# Reshaping a helical minibinder for a YbhB/YbcL family protein

The surface this binder covers is made mostly of loops, with a methionine and several prolines and aromatic rings set among charged side chains. It belongs to the target, a bacterial Raf kinase inhibitor-like protein of the YbhB/YbcL family. The binder, 70 residues long, meets it with two helices.

Target sequence: MKLESDAFSANGTIPSKYTCDRQDFSPPLKWDAPPTGTQSLALIVDDPDAPMGTFVHWVLYDLPTEITNLPEAVPNDATLASGGTQGKNDFGKLGYGGPCPPSGTHRYFFKLYALDRYLELASGATKEQLEAAMNGHILAAAELIGRYSRQR

Starting binder: GFYFSDEEELRALRREIFEAAEEFDEALRELKRRGGLSPEEIKALKFLYKAFYNLSRAAYKILNEILDRR

The two are predicted to dock like this:
Amino acid sequence: MKLESDAFSANGTIPSKYTCDRQDFSPPLKWDAPPTGTQSLALIVDDPDAPMGTFVHWVLYDLPTEITNLPEAVPNDATLASGGTQGKNDFGKLGYGGPCPPSGTHRYFFKLYALDRYLELASGATKEQLEAAMNGHILAAAELIGRYSRQR
Amino acid sequence: GFYFSDEEELRALRREIFEAAEEFDEALRELKRRGGLSPEEIKALKFLYKAFYNLSRAAYKILNEILDRR
Repeated sequence: MKLESDAFSANGTIPSKYTCDRQDFSPPLKWDAPPTGTQSLALIVDDPDAPMGTFVHWVLYDLPTEITNLPEAVPNDATLASGGTQGKNDFGKLGYGGPCPPSGTHRYFFKLYALDRYLELASGATKEQLEAAMNGHILAAAELIGRYSRQR
Repeated sequence: GFYFSDEEELRALRREIFEAAEEFDEALRELKRRGGLSPEEIKALKFLYKAFYNLSRAAYKILNEILDRR
């Protein structure tokens, strides 16, 4: 299973369009087929380079296996029309919040998980709650790293 | 004057907000690097970082919107 974006290459720069310097909506994502037995997908986007520990930018779970991509600008709703439920990021909001590193270049990890079940968590789950629910159910994981430094 | 010299003042304010965020980020990294923080203190500083980061991000975005209209 491989996770990609049409907006940036692996380890490449995330365009400012998807950050606090511009429109700040989600980038497009796409992936290939998850392993046999997959019943749902989850996505976590986080930044381990923040000073007081990992900062969470996006929590998304219970994506149907039929979905193989997300368009840019996924709405910050509790549920997606295509299926899927959004959790709480470290901005205290549902859905995606973009890179806004106070200094330096930070790495943003887009992590996709293929799961052997639907988790059926309510909207607003934290990364920690999602990880606890996924424990023992992860069939595969994929990772895409983007980088960003503030524009002056 | 607010309007034309105000563009320069708004850019300076945006730069000051960014620089304040950089200084706060560096201060927190230094505190963590020195060690000796309890788990409760780390948790409190993470909360403070999130609040400051959210505030500075919001201010920066508002200033960008104002500047983009000019």

All structures and outcomes here are a structural model's predictions, plausible but untested by experiment. Each step changes the parent sequence, meaning the best design so far, and is judged against it.

## Y49Q + N54S

On the binder's second helix, Y49 rests against target P51 and F55, and N54 against target F91. Say we engineer in Y49Q + N54S: does binding rise, fall or hold?

A large gain is predicted, and this becomes the parent sequence. Q49 lies along target A50, P51 and M52 and hydrogen-bonds to the backbone of M52 and G53, while S54 only grazes the target. Binder R29 also gains a hydrogen bond to target H106. Glutamine's amide probably suits the loop's exposed backbone, though the two changes share the credit.

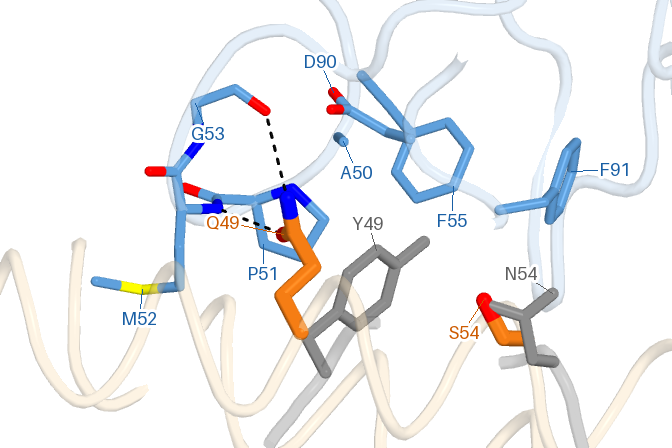
Y49Q + N54S near target A50 to G53, F55, D90 and F91, with old side chains gray, new ones orange and target residues blue. Here and below, any dashes link polar atoms that lie close in one sampled model; the text goes by what most predictions agree on, which may be fewer bonds.

## L37F + K50E

Binder L37, in a loop, brushes target M52, while K50 touches target F55 and forms a salt bridge with D90. Does L37F + K50E help, hurt or do neither?

It is predicted to hurt, so the parent stays. F37 finds no steady contact, and E50 puts a negative charge beside target D90. Turning attraction into repulsion is the likely cost.

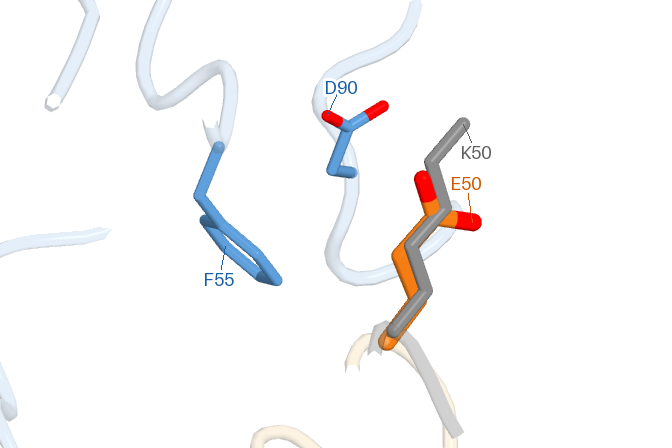
K50E beside target F55 and D90.

## L45A + Y60L

Binder L45 leans on target M52, and Y60 on target D21 and R150. Is the L45A + Y60L variant a stronger binder?

No, it is predicted to be weaker and is dropped. A45 still reaches target M52, but L60 only skims R150. Both side chains shrink, and either could be responsible.

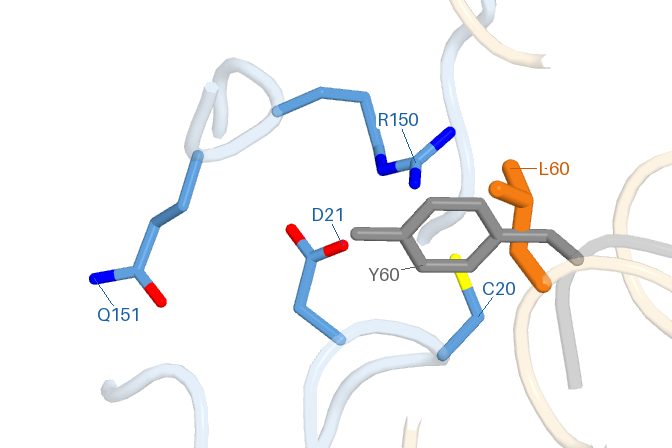
Y60L near target C20, D21, R150 and Q151.

## R57H + A58D

Binder R57 forms a salt bridge with target D24 and touches F91 and C100, while A58 has no steady partner. Is R57H + A58D worth making?

Probably, yes: a gain is predicted, and both changes join the parent sequence. H57 sits against target C20, F91 and C100 and hydrogen-bonds to D24, and D58 forms a salt bridge with target K93. The pair plausibly works by keeping a polar link to the aspartate while engaging a nearby positive charge.

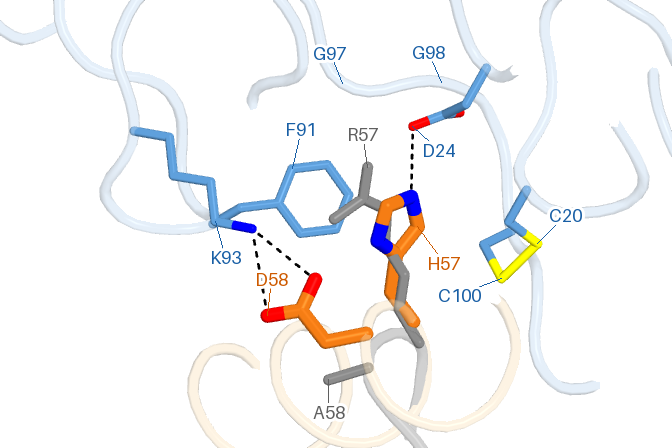
R57H + A58D among target C20, D24, F91, K93 and C100.

## D25P + K46R

In the binder's first helix, D25 touches target P51 and P102 and hydrogen-bonds to S103. K46, in the second, meets target M52 and G53. Suppose we introduce D25P + K46R: gain, loss or no real change?

A large loss is predicted, and neither is kept. R46 bonds to the backbone of target M52, but P25 retains only P102, and binder R29 loses its hydrogen bonds to target D49 and H106. Proline disrupts helices, and the missing aspartate may have been positioning R29, one turn away.

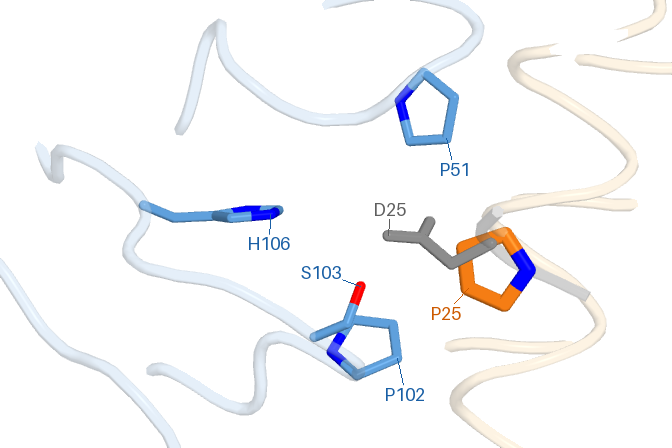
D25P near target P51, P102, S103 and H106.

## K46F + F52N

Binder K46 lies against target M52 and G53, whereas binder F52 makes no lasting contact. How does K46F + F52N rate?

It is expected to hurt binding, so the parent stands. F46 has the same neighbours as the lysine, N52 grazes target P102, and binder S54 loses a hydrogen bond to the backbone of target F91. These small shifts leave the cause unclear.

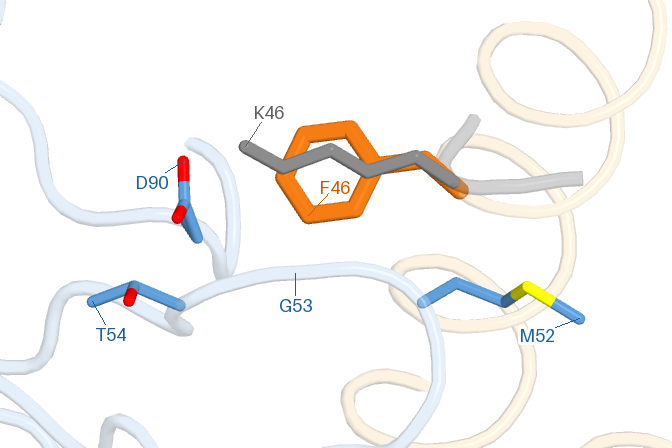
K46F near target M52, G53, T54 and D90.

## L28W + Y60L

Binder L28 covers target P51 and M52, and Y60 now touches target C20 and hydrogen-bonds to R150. Does L28W + Y60L bind more tightly?

No, the model predicts weaker binding, and the pair is set aside. W28 reaches no new partner, L60 makes only glancing contacts, and binder Q49 slips off target P51. Tryptophan may crowd this loop, although Y60L also appeared in an earlier setback.

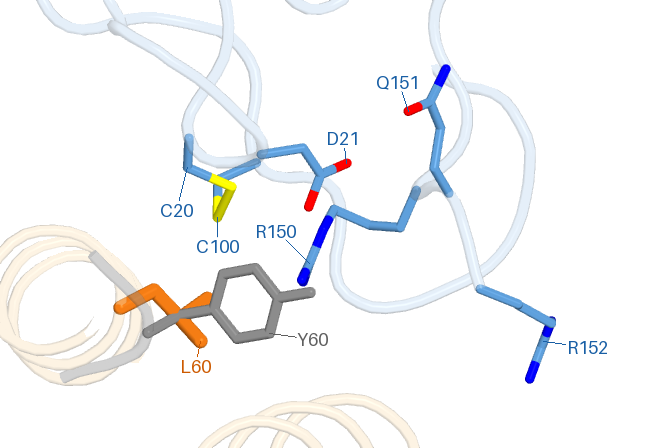
Y60L near target C20, D21, C100 and R150.

## L28I + K32R

Binder L28 and K32 both touch target M52, and L28 also meets P51. Would L28I + K32R be worth it?

Probably not; binding is predicted to fall, and the parent remains. I28 keeps the leucine's partners and R32 adds a hydrogen bond to the backbone of target P51, while binder K46 leaves target G53. Isoleucine's branching may fit the helix less well, but the contacts give no clear answer.

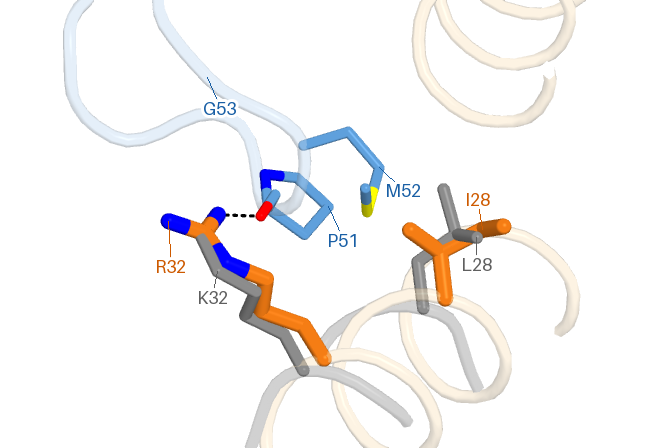
L28I + K32R beside target P51, M52 and G53.

## R29S + K32I

Binder R29 touches target P51 and hydrogen-bonds to H106 and the backbone of D49, while K32 rests on target M52. Say we build R29S + K32I: what happens to binding?

A loss is predicted, so neither is carried forward. I32 still meets target M52, but S29 keeps only P51, and binder Q49 loses touch with target A50 and P51. Serine is probably too short to replace arginine's hydrogen bonds.

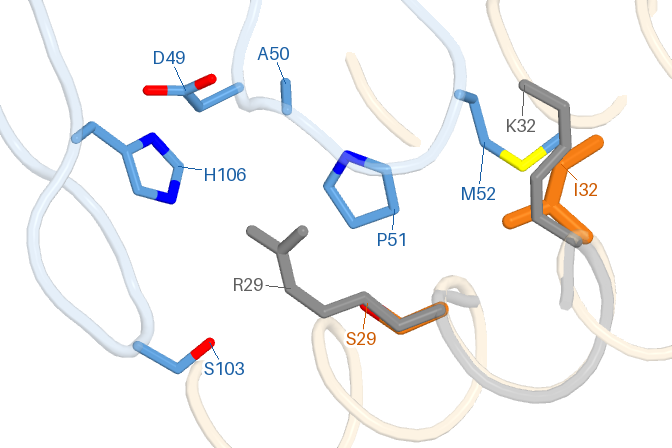
R29S + K32I near target D49 to M52 and H106.

## Y60V + K61V

Binder Y60 contacts target C20 and hydrogen-bonds to R150, and K61 forms a salt bridge with target D24. Is Y60V + K61V helpful, harmful or neutral?

It is predicted to help and becomes the new parent sequence. Both valines settle against target C20, and V61 and binder H57 touch D24. The hydrogen bond from binder S54 moves from the backbone of target F91 to that of D90. Compact nonpolar contact around the cysteine may outweigh the lost polar links, though neither valine is tested alone.

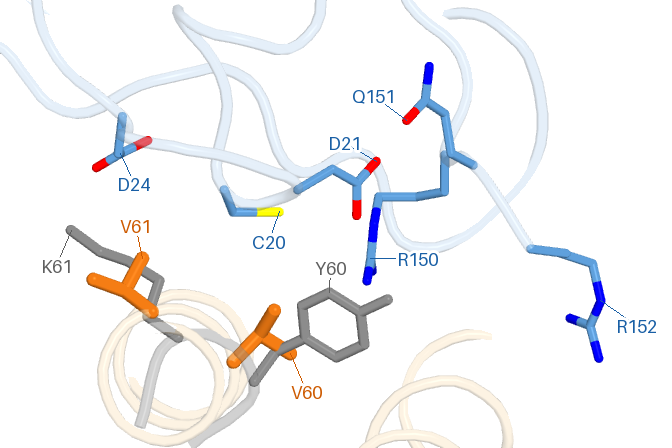
Y60V + K61V near target C20, D21, D24 and R150.

## Y53R + H57Y

Binder Y53 nestles among target A50, F55, P102 and H106. H57 touches target C20, F91 and C100 and hydrogen-bonds to D24. Is Y53R + H57Y a stronger binder?

No, it is modelled as weaker and is discarded. Y57 preserves the histidine's contacts, while R53 gains a salt bridge with target D47 but gives up A50 and H106. This largely nonpolar hollow seems to prefer a ring to a charge.

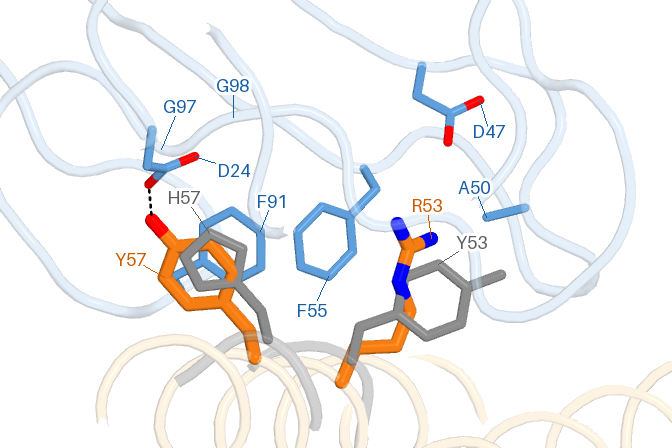
Y53R + H57Y among target D24, D47, A50, F55 and F91.

## K50H + Y53M

Binder K50 pairs with target D90 and touches F55, and Y53 fills the hollow between target A50, F55, P102 and H106. Is there a case for K50H + Y53M?

Probably not, since binding is expected to drop; the parent is retained. H50 keeps its neighbours without the salt bridge, M53 reaches only target F55 and P102, and binder R29 loses its bond to target H106. Both the missing charge and the missing ring could contribute.

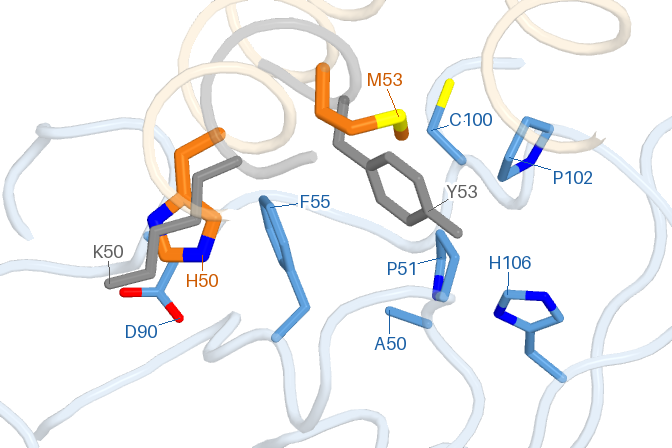
K50H + Y53M near target A50, F55, D90, P102 and H106.

## A21N + D58N

Binder A21 lightly brushes target P102, and D58 forms a salt bridge with target K93. If we introduce A21N + D58N, does binding gain, lose or stay put?

A loss is predicted, and the parent stays. N21 makes fuller contact with target P102, while N58 holds K93 by a hydrogen bond alone. Losing the charge pair may matter, as may asparagine's poorer fit in a helix.

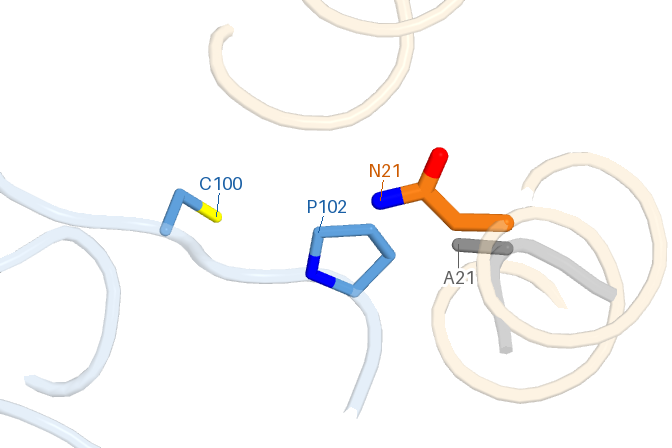
A21N beside target C100 and P102.

## E19D + A21N

Binder E19 just reaches target R152, and A21 just reaches target P102. Does E19D + A21N help, hurt or make no difference?

It hurts in the prediction and is not kept. D19 gains a salt bridge with target R152 and N21 presses on P102, though binder Q49 leaves target A50. The added contacts do not explain the loss. A21N, common to this step and the previous one, is a suspect.

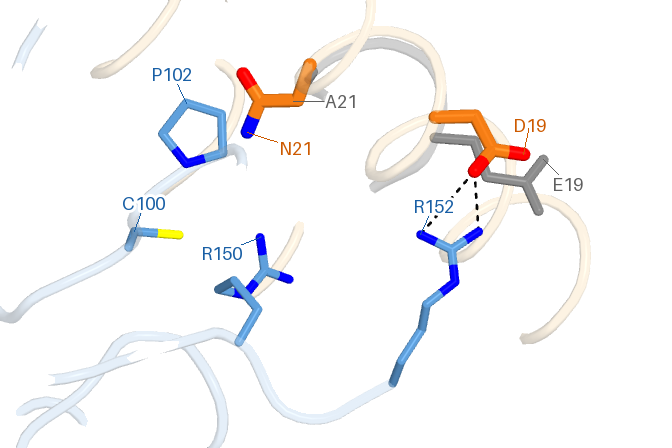
E19D + A21N near target C100, P102, R150 and R152.

## E22D + V61T

Binder E22 forms a salt bridge with target R152, and V61 touches target C20 and D24. Does E22D + V61T make a tighter binder?

No, a weaker one is predicted, so the parent holds. D22 keeps the salt bridge, but T61 and binder H57 both lose their close fit against target D24. The shorter acid may be strained, or threonine may suit the patch less well than valine.

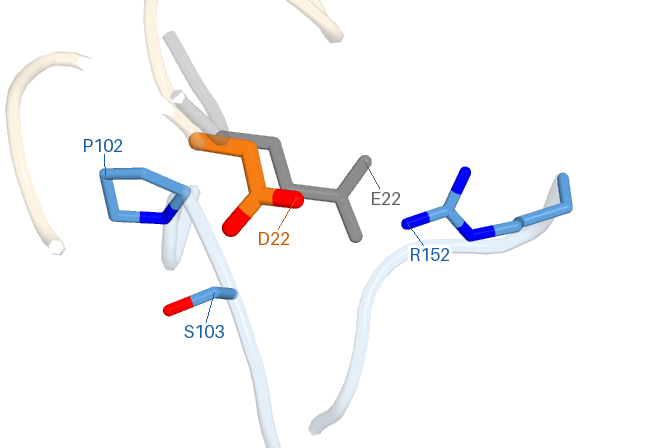
E22D near target P102, S103 and R152.

## E26K + Y53G

Binder E26 skims target S103, while Y53 contacts target A50, F55, P102 and H106. Is E26K + Y53G worth trying?

Probably not; the model expects binding to fall, and both are dropped. K26 has no steady partner, G53 on the binder only grazes target F91, and binder R29 loses its bond to target H106. Glycine likely empties the hollow and loosens the helix.

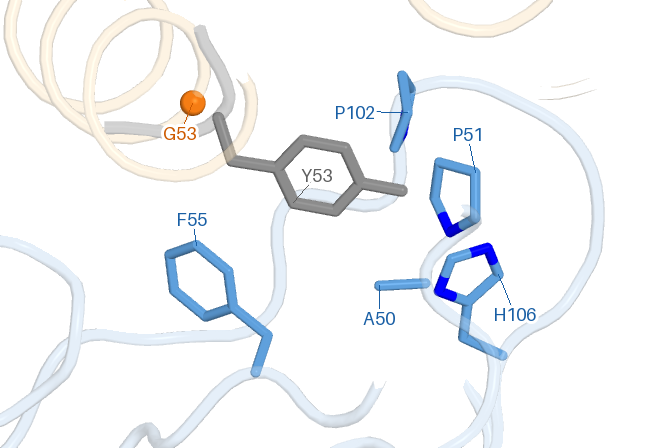
Y53G near target A50, P51, F55, P102 and H106.

## D25L + R29Y

Binder D25 hydrogen-bonds to target S103 and touches P51 and P102, and R29 bonds to target H106 and the D49 backbone. Say we make D25L + R29Y: gain, loss or little change?

A large loss is predicted, leaving the parent in place. L25 still touches both prolines and Y29 still bonds to target D49, but the links to S103 and H106 vanish. Binder F18 and E22 also lose target R152, suggesting that the first helix shifts without its charged pair.

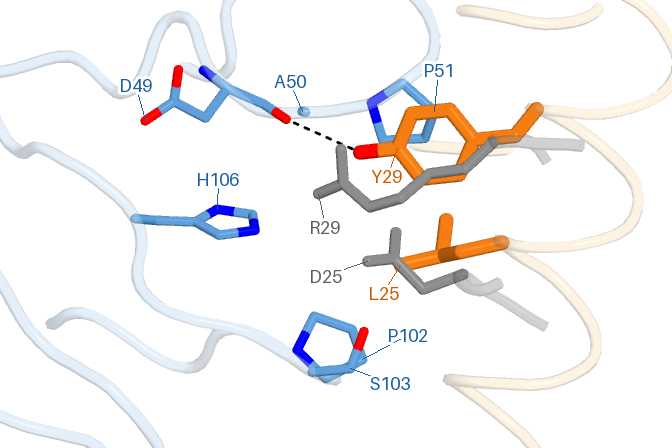
D25L + R29Y near target D49, P51, P102, S103 and H106.

## F18M + E26R

Binder F18 lies against target R150 and R152, and E26 has only a faint contact with target S103. How should F18M + E26R be rated?

It is predicted to be about neutral, so the parent is kept. M18 retains target R150 but not R152, and R26 finds no stable partner. These edge positions appear tolerant, unless the two effects cancel.

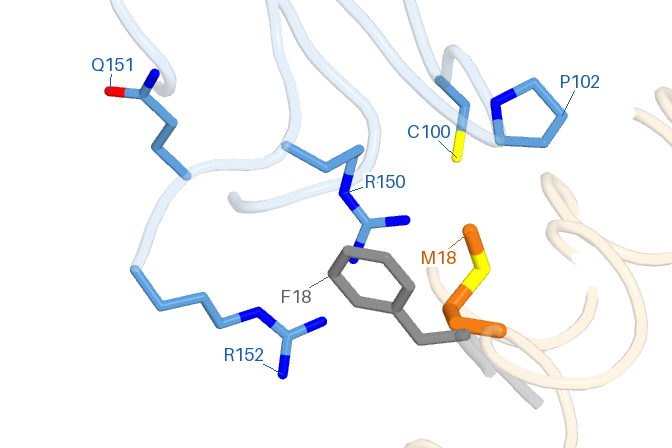
F18M near target P102, R150 and R152.

## D25N + K50L

Binder D25 meets target P51, P102 and S103, while K50 touches target F55 and pairs with D90. Is D25N + K50L a stronger binder?

No, it is predicted to be weaker and is not adopted. N25 keeps the aspartate's contacts, but binder R29 loses its bond to the backbone of target D49. L50 touches target D90 without a salt bridge and leaves F55. Either lost charge could be the cause.

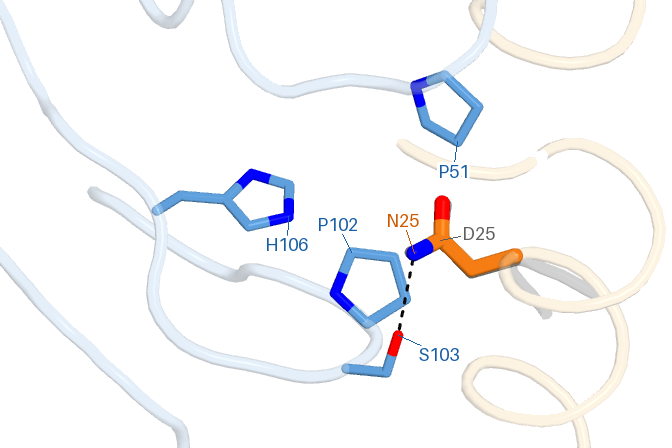
D25N near target P51, P102, S103 and H106.

## What this target wants from a binder

The best design overall carries Y49Q + N54S + R57H + A58D + Y60V + K61V. It is predicted to bind far better than the start, with a confidently modelled interface.

Final binder: GFYFSDEEELRALRREIFEAAEEFDEALRELKRRGGLSPEEIKALKFLQKAFYSLSHDAVVILNEILDRR

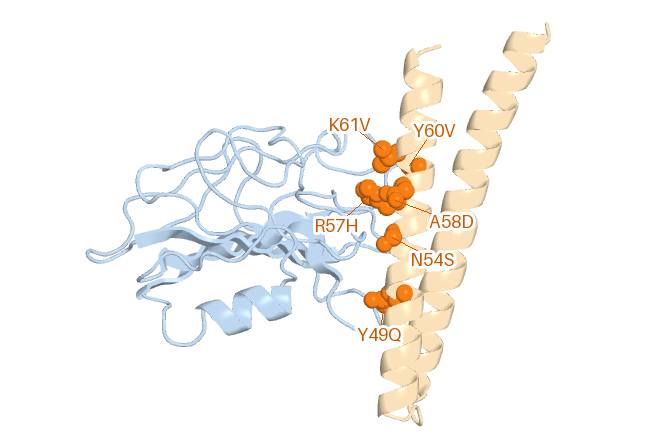
The final complex, with the target pale blue, the binder pale orange and side chains that differ from the start as orange spheres.

On the binder's first helix, the predictions favor keeping D25 and R29, which together reach target D49, P51, S103 and H106. Both large losses involve replacing D25. Binder L28, K32, L45 and K46 surround target M52, and no pair that alters them improves on the parent.

On the second helix, they favor an amide at 49 for the backbone of target M52 and G53, a positive charge at 50 for target D90, and tyrosine at 53 for the hollow by target F55 and P102. Further along, they favor a small serine at 54, histidine at 57 for target D24, an acid at 58 for target K93, and valines at 60 and 61 against target C20. Because the changes come in pairs, each preference is an inference.

The predictions argue against proline at binder position 25, an acid facing target D90, removing the ring at 53, asparagine at 21 and leucine at 60. They also caution against prizing an added salt bridge or hydrogen bond for its own sake, since several variants gain one and are still predicted to bind more weakly.